# Changing a helical minibinder against hemerythrin

The target is a hemerythrin from an unclassified Hyphomonas, a member of a family of helical proteins known for binding iron.

Target sequence: MPSIYETLKKDHDSHRDLLAQLAETEGDSSKRRKLWKEFYYDVGGHAAAEEETFYAPLMKGEEGQPKGRHSVAEHKELDDIIQELNEMDMSSPGWLTRFKTLRHDYEHHIDEEETEIFPVAKDVIGPDKDGSIGEAFLERKQREMKLVDQKAEEALEE

The site is mostly helical. A hydrophobic patch formed by target Tyr55, Ala56, Met59 and Val72 lies among charged residues, including Glu51, Glu52, Lys60, Asp79, Arg140, Arg143 and Glu144. The binder has 65 residues, forming two helices joined by a loop.

Starting binder sequence: SLDELIEYFKYDLSSLVELFKDIKDEITSPKELYYFLEFFIYIYDRIVERFRRRLKREIRRERRR

Predicted starting complex, target first:
Amino acid sequence: MPSIYETLKKDHDSHRDLLAQLAETEGDSSKRRKLWKEFYYDVGGHAAAEEETFYAPLMKGEEGQPKGRHSVAEHKELDDIIQELNEMDMSSPGWLTRFKTLRHDYEHHIDEEETEIFPVAKDVIGPDKDGSIGEAFLERKQREMKLVDQKAEEALEE
Amino acid sequence: SLDELIEYFKYDLSSLVELFKDIKDEITSPKELYYFLEFFIYIYDRIVERFRRRLKREIRRERRR
Repeated sequence: MPSIYETLKKDHDSHRDLLAQLAETEGDSSKRRKLWKEFYYDVGGHAAAEEETFYAPLMKGEEGQPKGRHSVAEHKELDDIIQELNEMDMSSPGWLTRFKTLRHDYEHHIDEEETEIFPVAKDVIGPDKDGSIGEAFLERKQREMKLVDQKAEEALEE
Repeated sequence: SLDELIEYFKYDLSSLVELFKDIKDEITSPKELYYFLEFFIYIYDRIVERFRRRLKREIRRERRR
């Protein structure tokens, strides 16, 4: 049974790959739109599930609280950029420039999670709950992604 | 649908209640409670913002139909 750390790392690696592919798109708005939608839905579900199942237990004491607050604040900042990109004209010259800012900030964020937050979380949470938190994360992520009505969102995008 | 949006919101709110229940017995000082409350407020705000955003999309969908 994969731990929460293996589970989060797997998502992070998938996101790194999607962001790398997005950075290589040039004038192929169909491919860019498809990759962006895949990243957009996945990272949204990931962040919500992570906050509610992984970061919540870190608030148990002084060791985890500062990093948990910092990381959730970064989630808000990243989400603001993501929503801006989702509403921009993807063919505009500014889209790719803003996307590169998102990629840099997001990859820095997940690197920080893996190198600085995971060790603290292992100390605070302990090994007995690693598997059950991983299961809770996947269930929560799947529920949130299922609540996204892709057909209705496509209609709104025109 | 609206029913799905409401169920999503209810699930998120119930998760906050479970979070509080899970942690309350481990909070041993006013300082720890203060930091937990700050985090709780952040999570609540993010839940409300996600619901607000999906609700705006539902309103736009109704206008276009």

All structures and binding outcomes here come from computation, and none has been measured.

## Leu19Ile

Leu19, in the binder's first helix, has no contacts we can assign, because the model cannot place the starting design reliably. Isoleucine is predicted to be beneficial, and we keep it. The binder now docks with Ile19 against target Glu52 and Ala56, so the β-branched shape may fit this surface better.

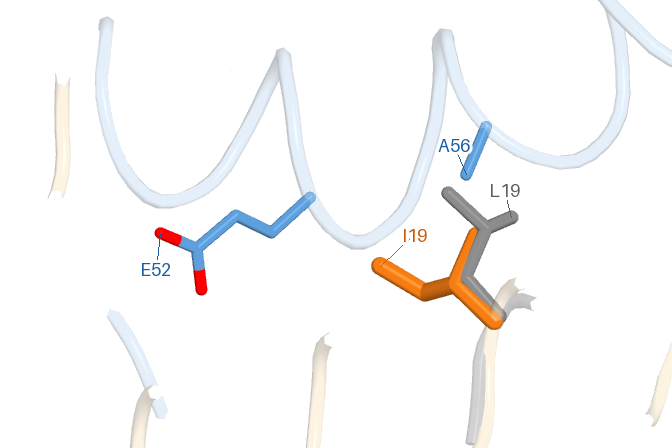
Leu19Ile beside target Glu52 and Ala56, with the old side chain gray, the new one orange and target residues blue. Throughout, dashed lines are the polar contacts of just the one model drawn; the description keeps to bonds found in a majority of the models.

## Asp22Glu

Asp22, also in the first helix, makes no lasting contact with the target. Lengthening it to glutamate is predicted to be neutral, so aspartate stays. Glu22 finds no partner either, and binder Tyr42 loses its hold on target Glu51 at no apparent cost.

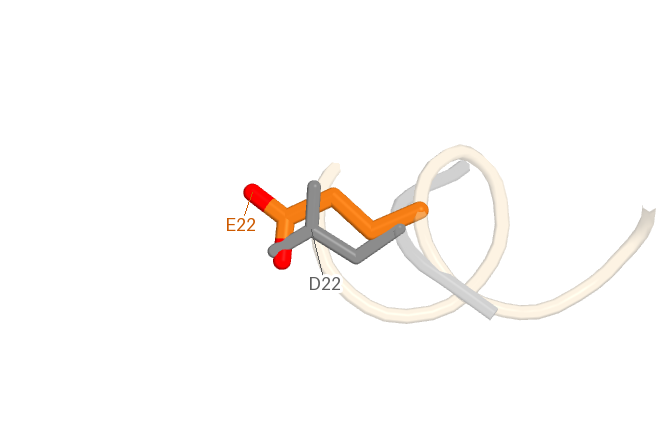
Asp22Glu, with no target residue near enough to draw.

## Glu32Gln

In the second helix, Glu32 lies against the like-charged target Glu62 and makes a backbone hydrogen bond to target Gln65. With glutamine, the modelled interface is about as good, and the change is dropped. Gln32 rests on Gln65, and binder Glu38 pairs with target Arg69. Lost hydrogen bonds may offset the relief of repulsion.

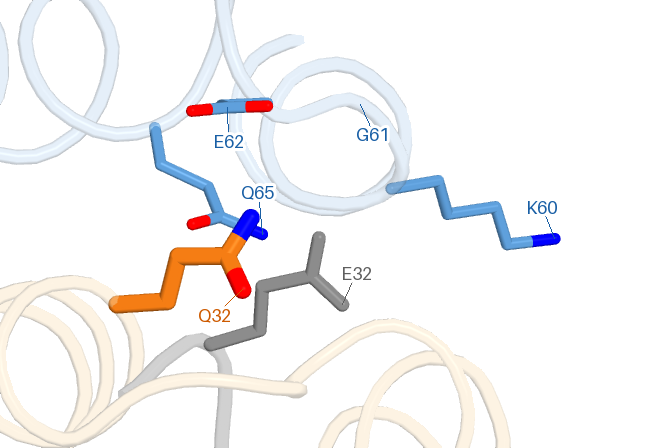
Glu32Gln with target Lys60, Gly61, Glu62 and Gln65.

## Glu26Met

Loop residue Glu26 leans on target Lys60 and forms a salt bridge with it. The methionine mutant is expected to be a far weaker binder than the best design so far. It has no reliable placement, suggesting that the charge pair helps anchor the loop.

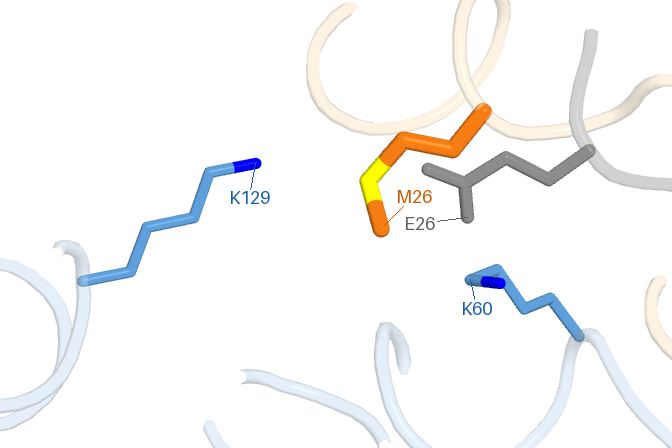
Glu26Met with target Lys60 and Lys129.

## Arg50His

From the second helix, Arg50 touches target Ala48 and bridges to Glu52, close to the target's like-charged Arg140. With histidine, the modelled interface deteriorates sharply, and docking becomes uncertain. Shorter and mostly uncharged, histidine probably cannot sustain the salt bridge.

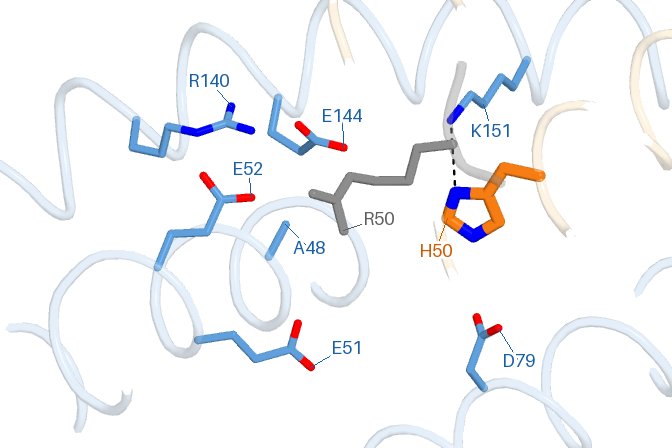
Arg50His among target residues including Ala48, Glu51, Glu52 and Arg140.

## Arg53His

A turn further along, Arg53 lies against target Gln83. The histidine mutant is less likely to bind, by the model. No dependable arrangement emerges, perhaps because the ring lacks arginine's reach or charge.

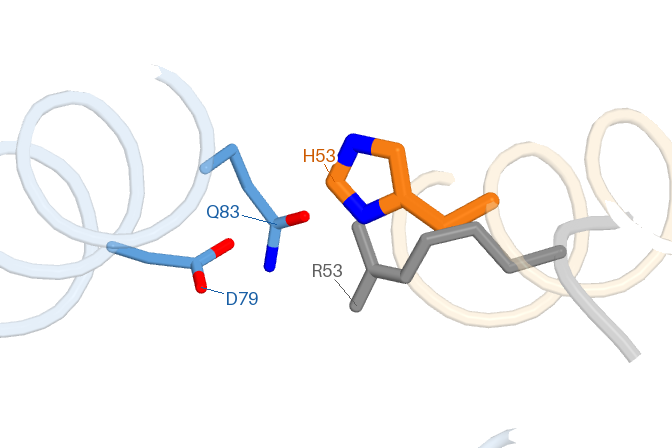
Arg53His with target Asp79 and Gln83.

## Arg54Tyr

Binder Arg54 pairs with target Glu144 and contacts Leu147, though it sits near target Arg140. Tyrosine is predicted to be deleterious, leaving the binder without a settled position. The salt bridge seems worth more than relief from the nearby positive charge.

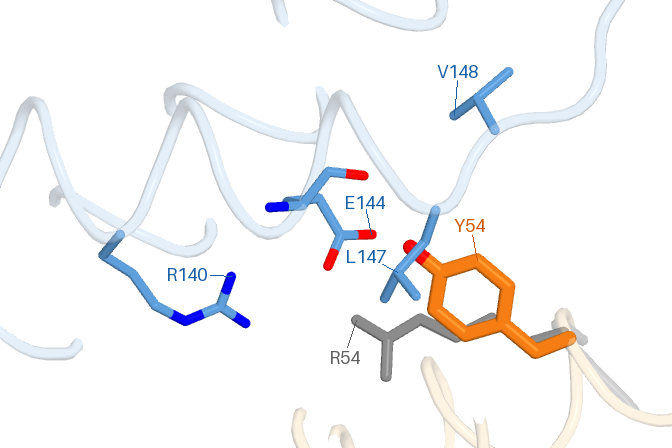
Arg54Tyr laid onto the earlier design's pose, with target Arg140, Glu144, Leu147 and Val148.

## Asp12Gly

In the first helix, Asp12 forms a salt bridge with target Arg140. Glycine leaves predicted binding about the same and is not adopted. The bridge disappears, but new hydrogen bonds from binder Tyr8 and Ser15 to target Glu144 and Glu52, respectively, may compensate, along with a bridge from binder Lys31 to target Glu62.

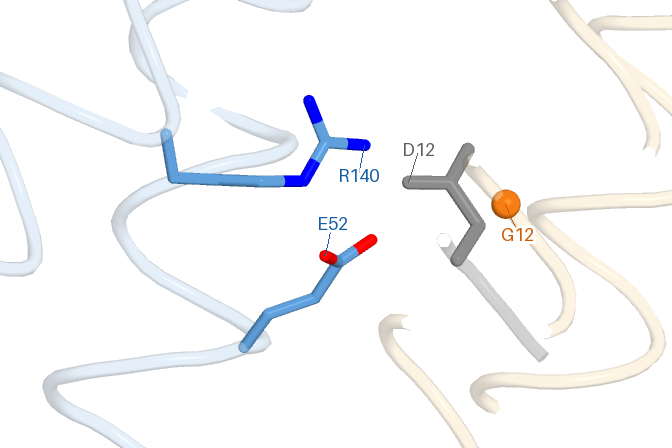
Asp12Gly with target Glu52 and Arg140.

## Arg57Tyr

Arg57, late in the second helix, has no consistent partner. The tyrosine mutant is expected to bind about as well, so arginine remains. The ring meets target Lys151, and binder Tyr42 hydrogen-bonds to the backbone of target Val72, but these gains apparently add little.

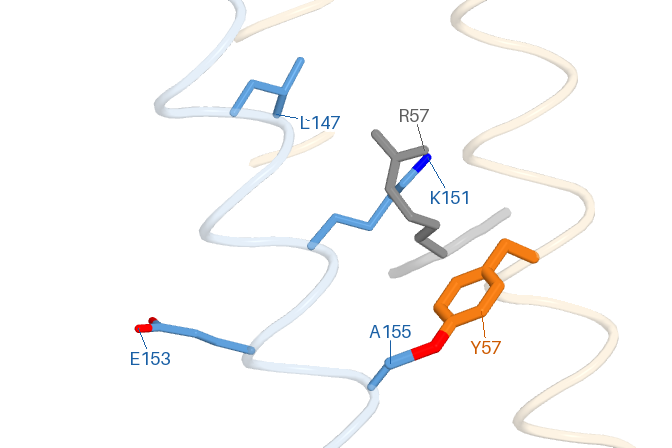
Arg57Tyr with target Leu147, Lys151, Glu153 and Ala155.

## Arg54Ile

This change puts an aliphatic side chain where Arg54 meets target Glu144 and Leu147. The mutant is predicted to bind more weakly and cannot be placed with confidence. As with tyrosine, hydrophobic bulk seems a poor substitute for the charge pair.

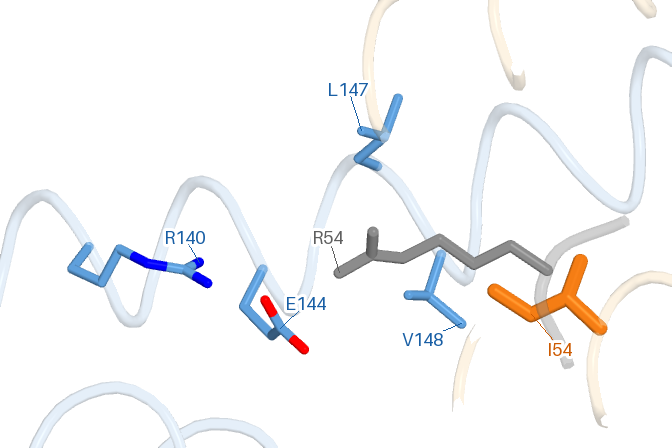
Arg54Ile with target Arg140, Glu144, Leu147 and Val148.

## Arg57Ala

Here the unpartnered Arg57 is trimmed to alanine. The change is predicted to be neutral and is set aside. Ala57 makes no lasting contact either, consistent with a peripheral position.

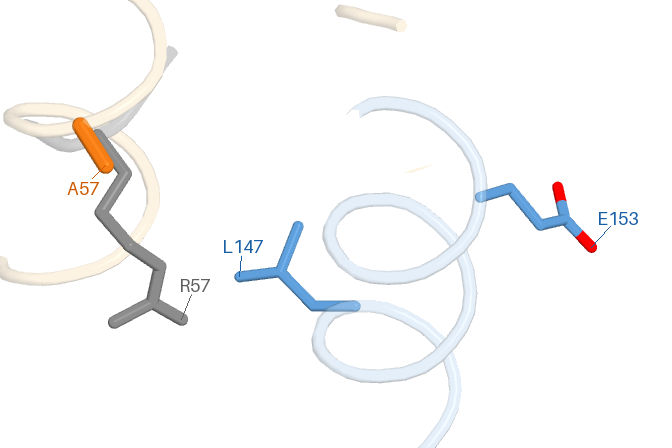
Arg57Ala with target Leu147 and Glu153.

## Arg50Lys

Lysine preserves the charge with which Arg50, beside target Ala48, engages target Glu52. The modelled interface holds level, and arginine stays. Lys50 bridges to target Glu144 instead, while binder Arg46 takes up the Ala48 contact and loses its bridge to target Asp79. Set beside histidine, this suggests that position 50 needs a long cation, whose partner can vary.

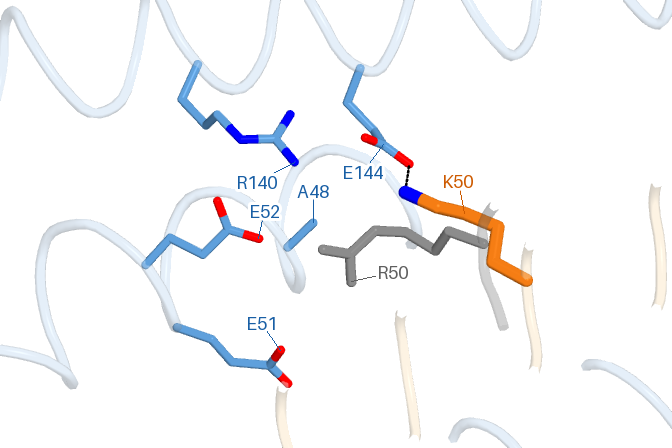
Arg50Lys with target Ala48, Glu51, Glu52, Arg140 and Glu144.

## Phe39Val

Phe39, in the second helix, covers target Tyr55, Ala56, Met59 and Val72. With valine, the design is expected to be a weaker binder. Its docking is no longer well defined, probably because valine is too small to span this hydrophobic patch.

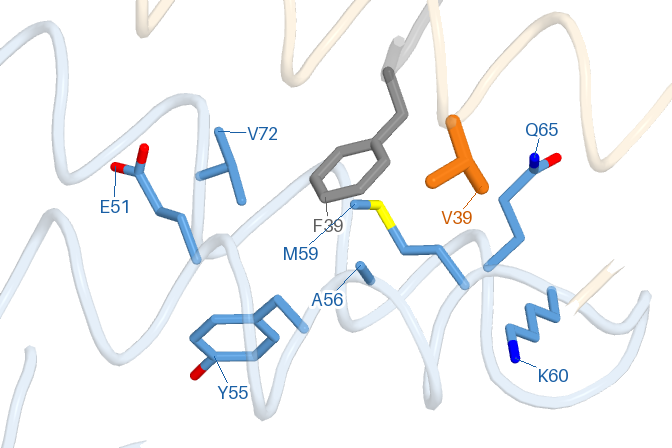
Phe39Val among target residues including Tyr55, Ala56, Met59 and Val72.

## Tyr11Glu

Tyr11, in the first helix, rests against target Arg143. With glutamate the modelled interface improves, and the change joins Leu19Ile in the best design so far. Both Glu11 and its neighbor Asp12 now form salt bridges with Arg143. Charge pairing appears to suit this basic patch better than aromatic packing.

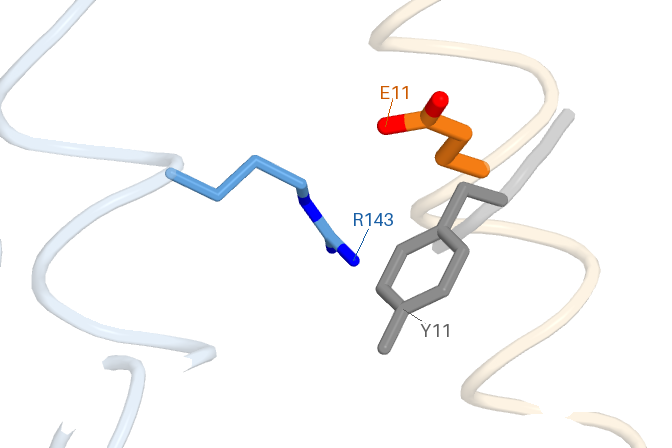
Tyr11Glu with target Arg143.

## Phe36Arg

Early in the second helix, Phe36 contacts target Met59 and Lys60. The arginine mutant is predicted to bind far more tightly and is carried forward. Arg36 hydrogen-bonds to the backbone of both residues and lies against target Gly61 and Gln65. The binder shifts, bringing its Ile19 onto target Pro57 and Met59. Arginine plausibly satisfies exposed carbonyls where the target helix ends, though the repacking may contribute too.

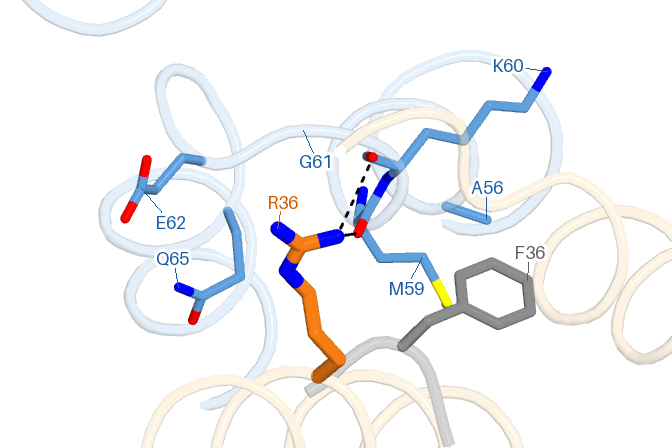
Phe36Arg among target residues including Met59, Lys60, Gly61 and Gln65.

## Asp12Ser

Binder Asp12 now bridges to target Arg140 and Arg143 but presses against the target's acidic Glu52. Serine is predicted to be neutral and is not kept. It hydrogen-bonds to Glu52, so turning a repulsion into an attraction may balance the lost bridges.

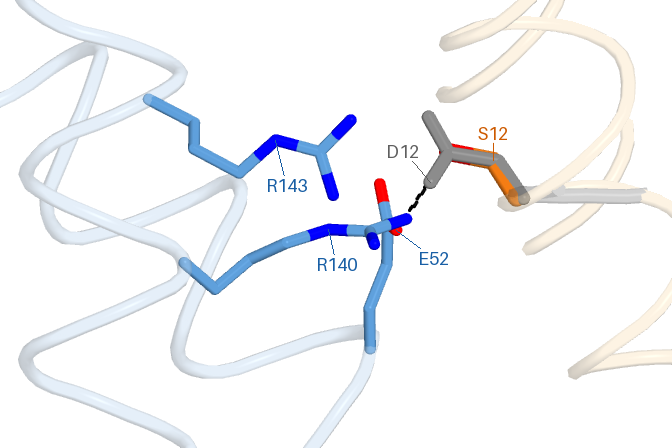
Asp12Ser with target Glu52, Arg140 and Arg143.

## Ile23Ala

Ile23, in the binder's loop, sits against target Lys60. The alanine mutant is far less likely to bind, by the model. Ala23 makes no lasting contact, and the losses spread: binder Ile19 leaves target Lys60, Arg36 leaves target Gly61, and Glu38 loses its bridge to target Arg69. Isoleucine's bulk may brace this whole end of the interface.

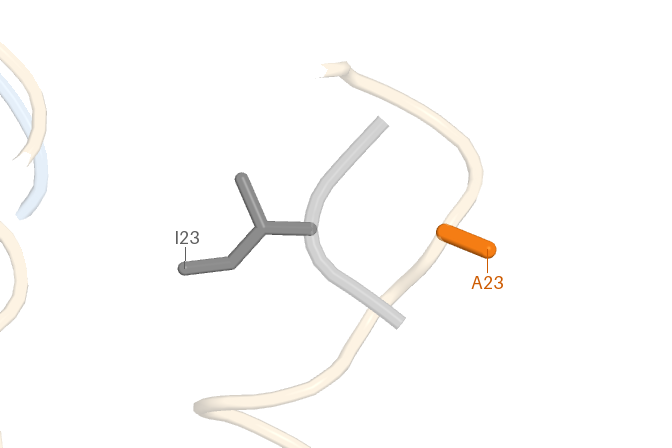
Ile23Ala with the old binder laid onto the new pose and no target residue near enough to draw.

## Ser15Asn

Ser15, in the first helix, has no regular partner on the target. Asparagine makes little difference to predicted binding, so serine stays. Asn15 is equally unengaged, which probably explains the tolerance.

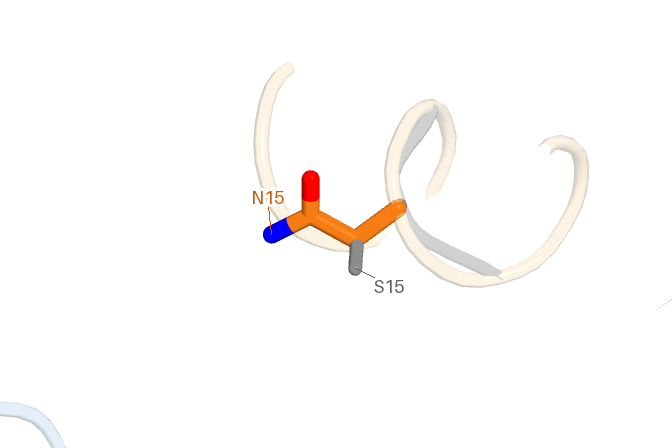
Ser15Asn, with no target residue within drawing distance.

## Arg57Lys

In the best design so far, Arg57 reaches target Lys151. The lysine mutant is expected to be an equally strong binder and is not retained. Lys57 forms a salt bridge with target Glu153, but an exposed pair at the rim may be worth little.

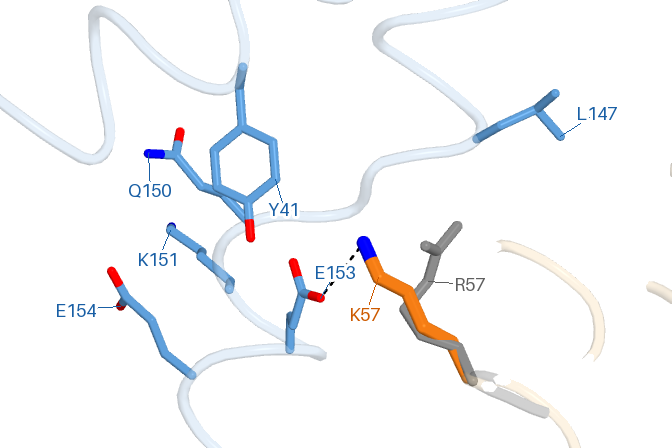
Arg57Lys among target residues including Lys151, Glu153 and Glu154.

## The design with Tyr11Glu, Leu19Ile and Phe36Arg

The best design overall carries these three changes. It is expected to be a far stronger binder than the start, and its interface is modelled with confidence.

Final binder sequence: SLDELIEYFKEDLSSLVEIFKDIKDEITSPKELYYRLEFFIYIYDRIVERFRRRLKREIRRERRR

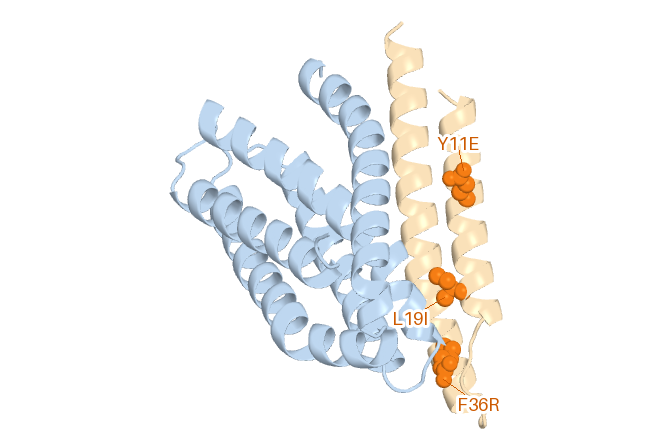
The final complex, with the target pale blue, the binder pale orange and the Tyr11Glu, Leu19Ile and Phe36Arg side chains as orange spheres.

## What this target wants

The predictions favor substantial hydrophobic side chains at the center. Binder Phe39 lies against target Tyr55, Leu58 and Met59, Ile19 against target Ala56, Pro57 and Met59, and Ile23 against target Lys60. Beside them, position 36 does much better with arginine, which can donate hydrogen bonds to the target backbone, than with phenylalanine.

Around that center, the model favors complementary charge: acids at binder positions 11 and 26, toward target Arg143 and Lys60, and long cations at 50, 53 and 54, toward target Glu51 or Glu52, Asp79 and Glu144. Binder positions 12, 15, 22, 32 and 57 tolerate the changes tried, and a new contact there need not improve predicted binding. The changes to avoid, by the model, are shrinking Ile23 or Phe39, putting histidine at 50 or 53, and trading the charge of Glu26 or Arg54 for hydrophobic bulk.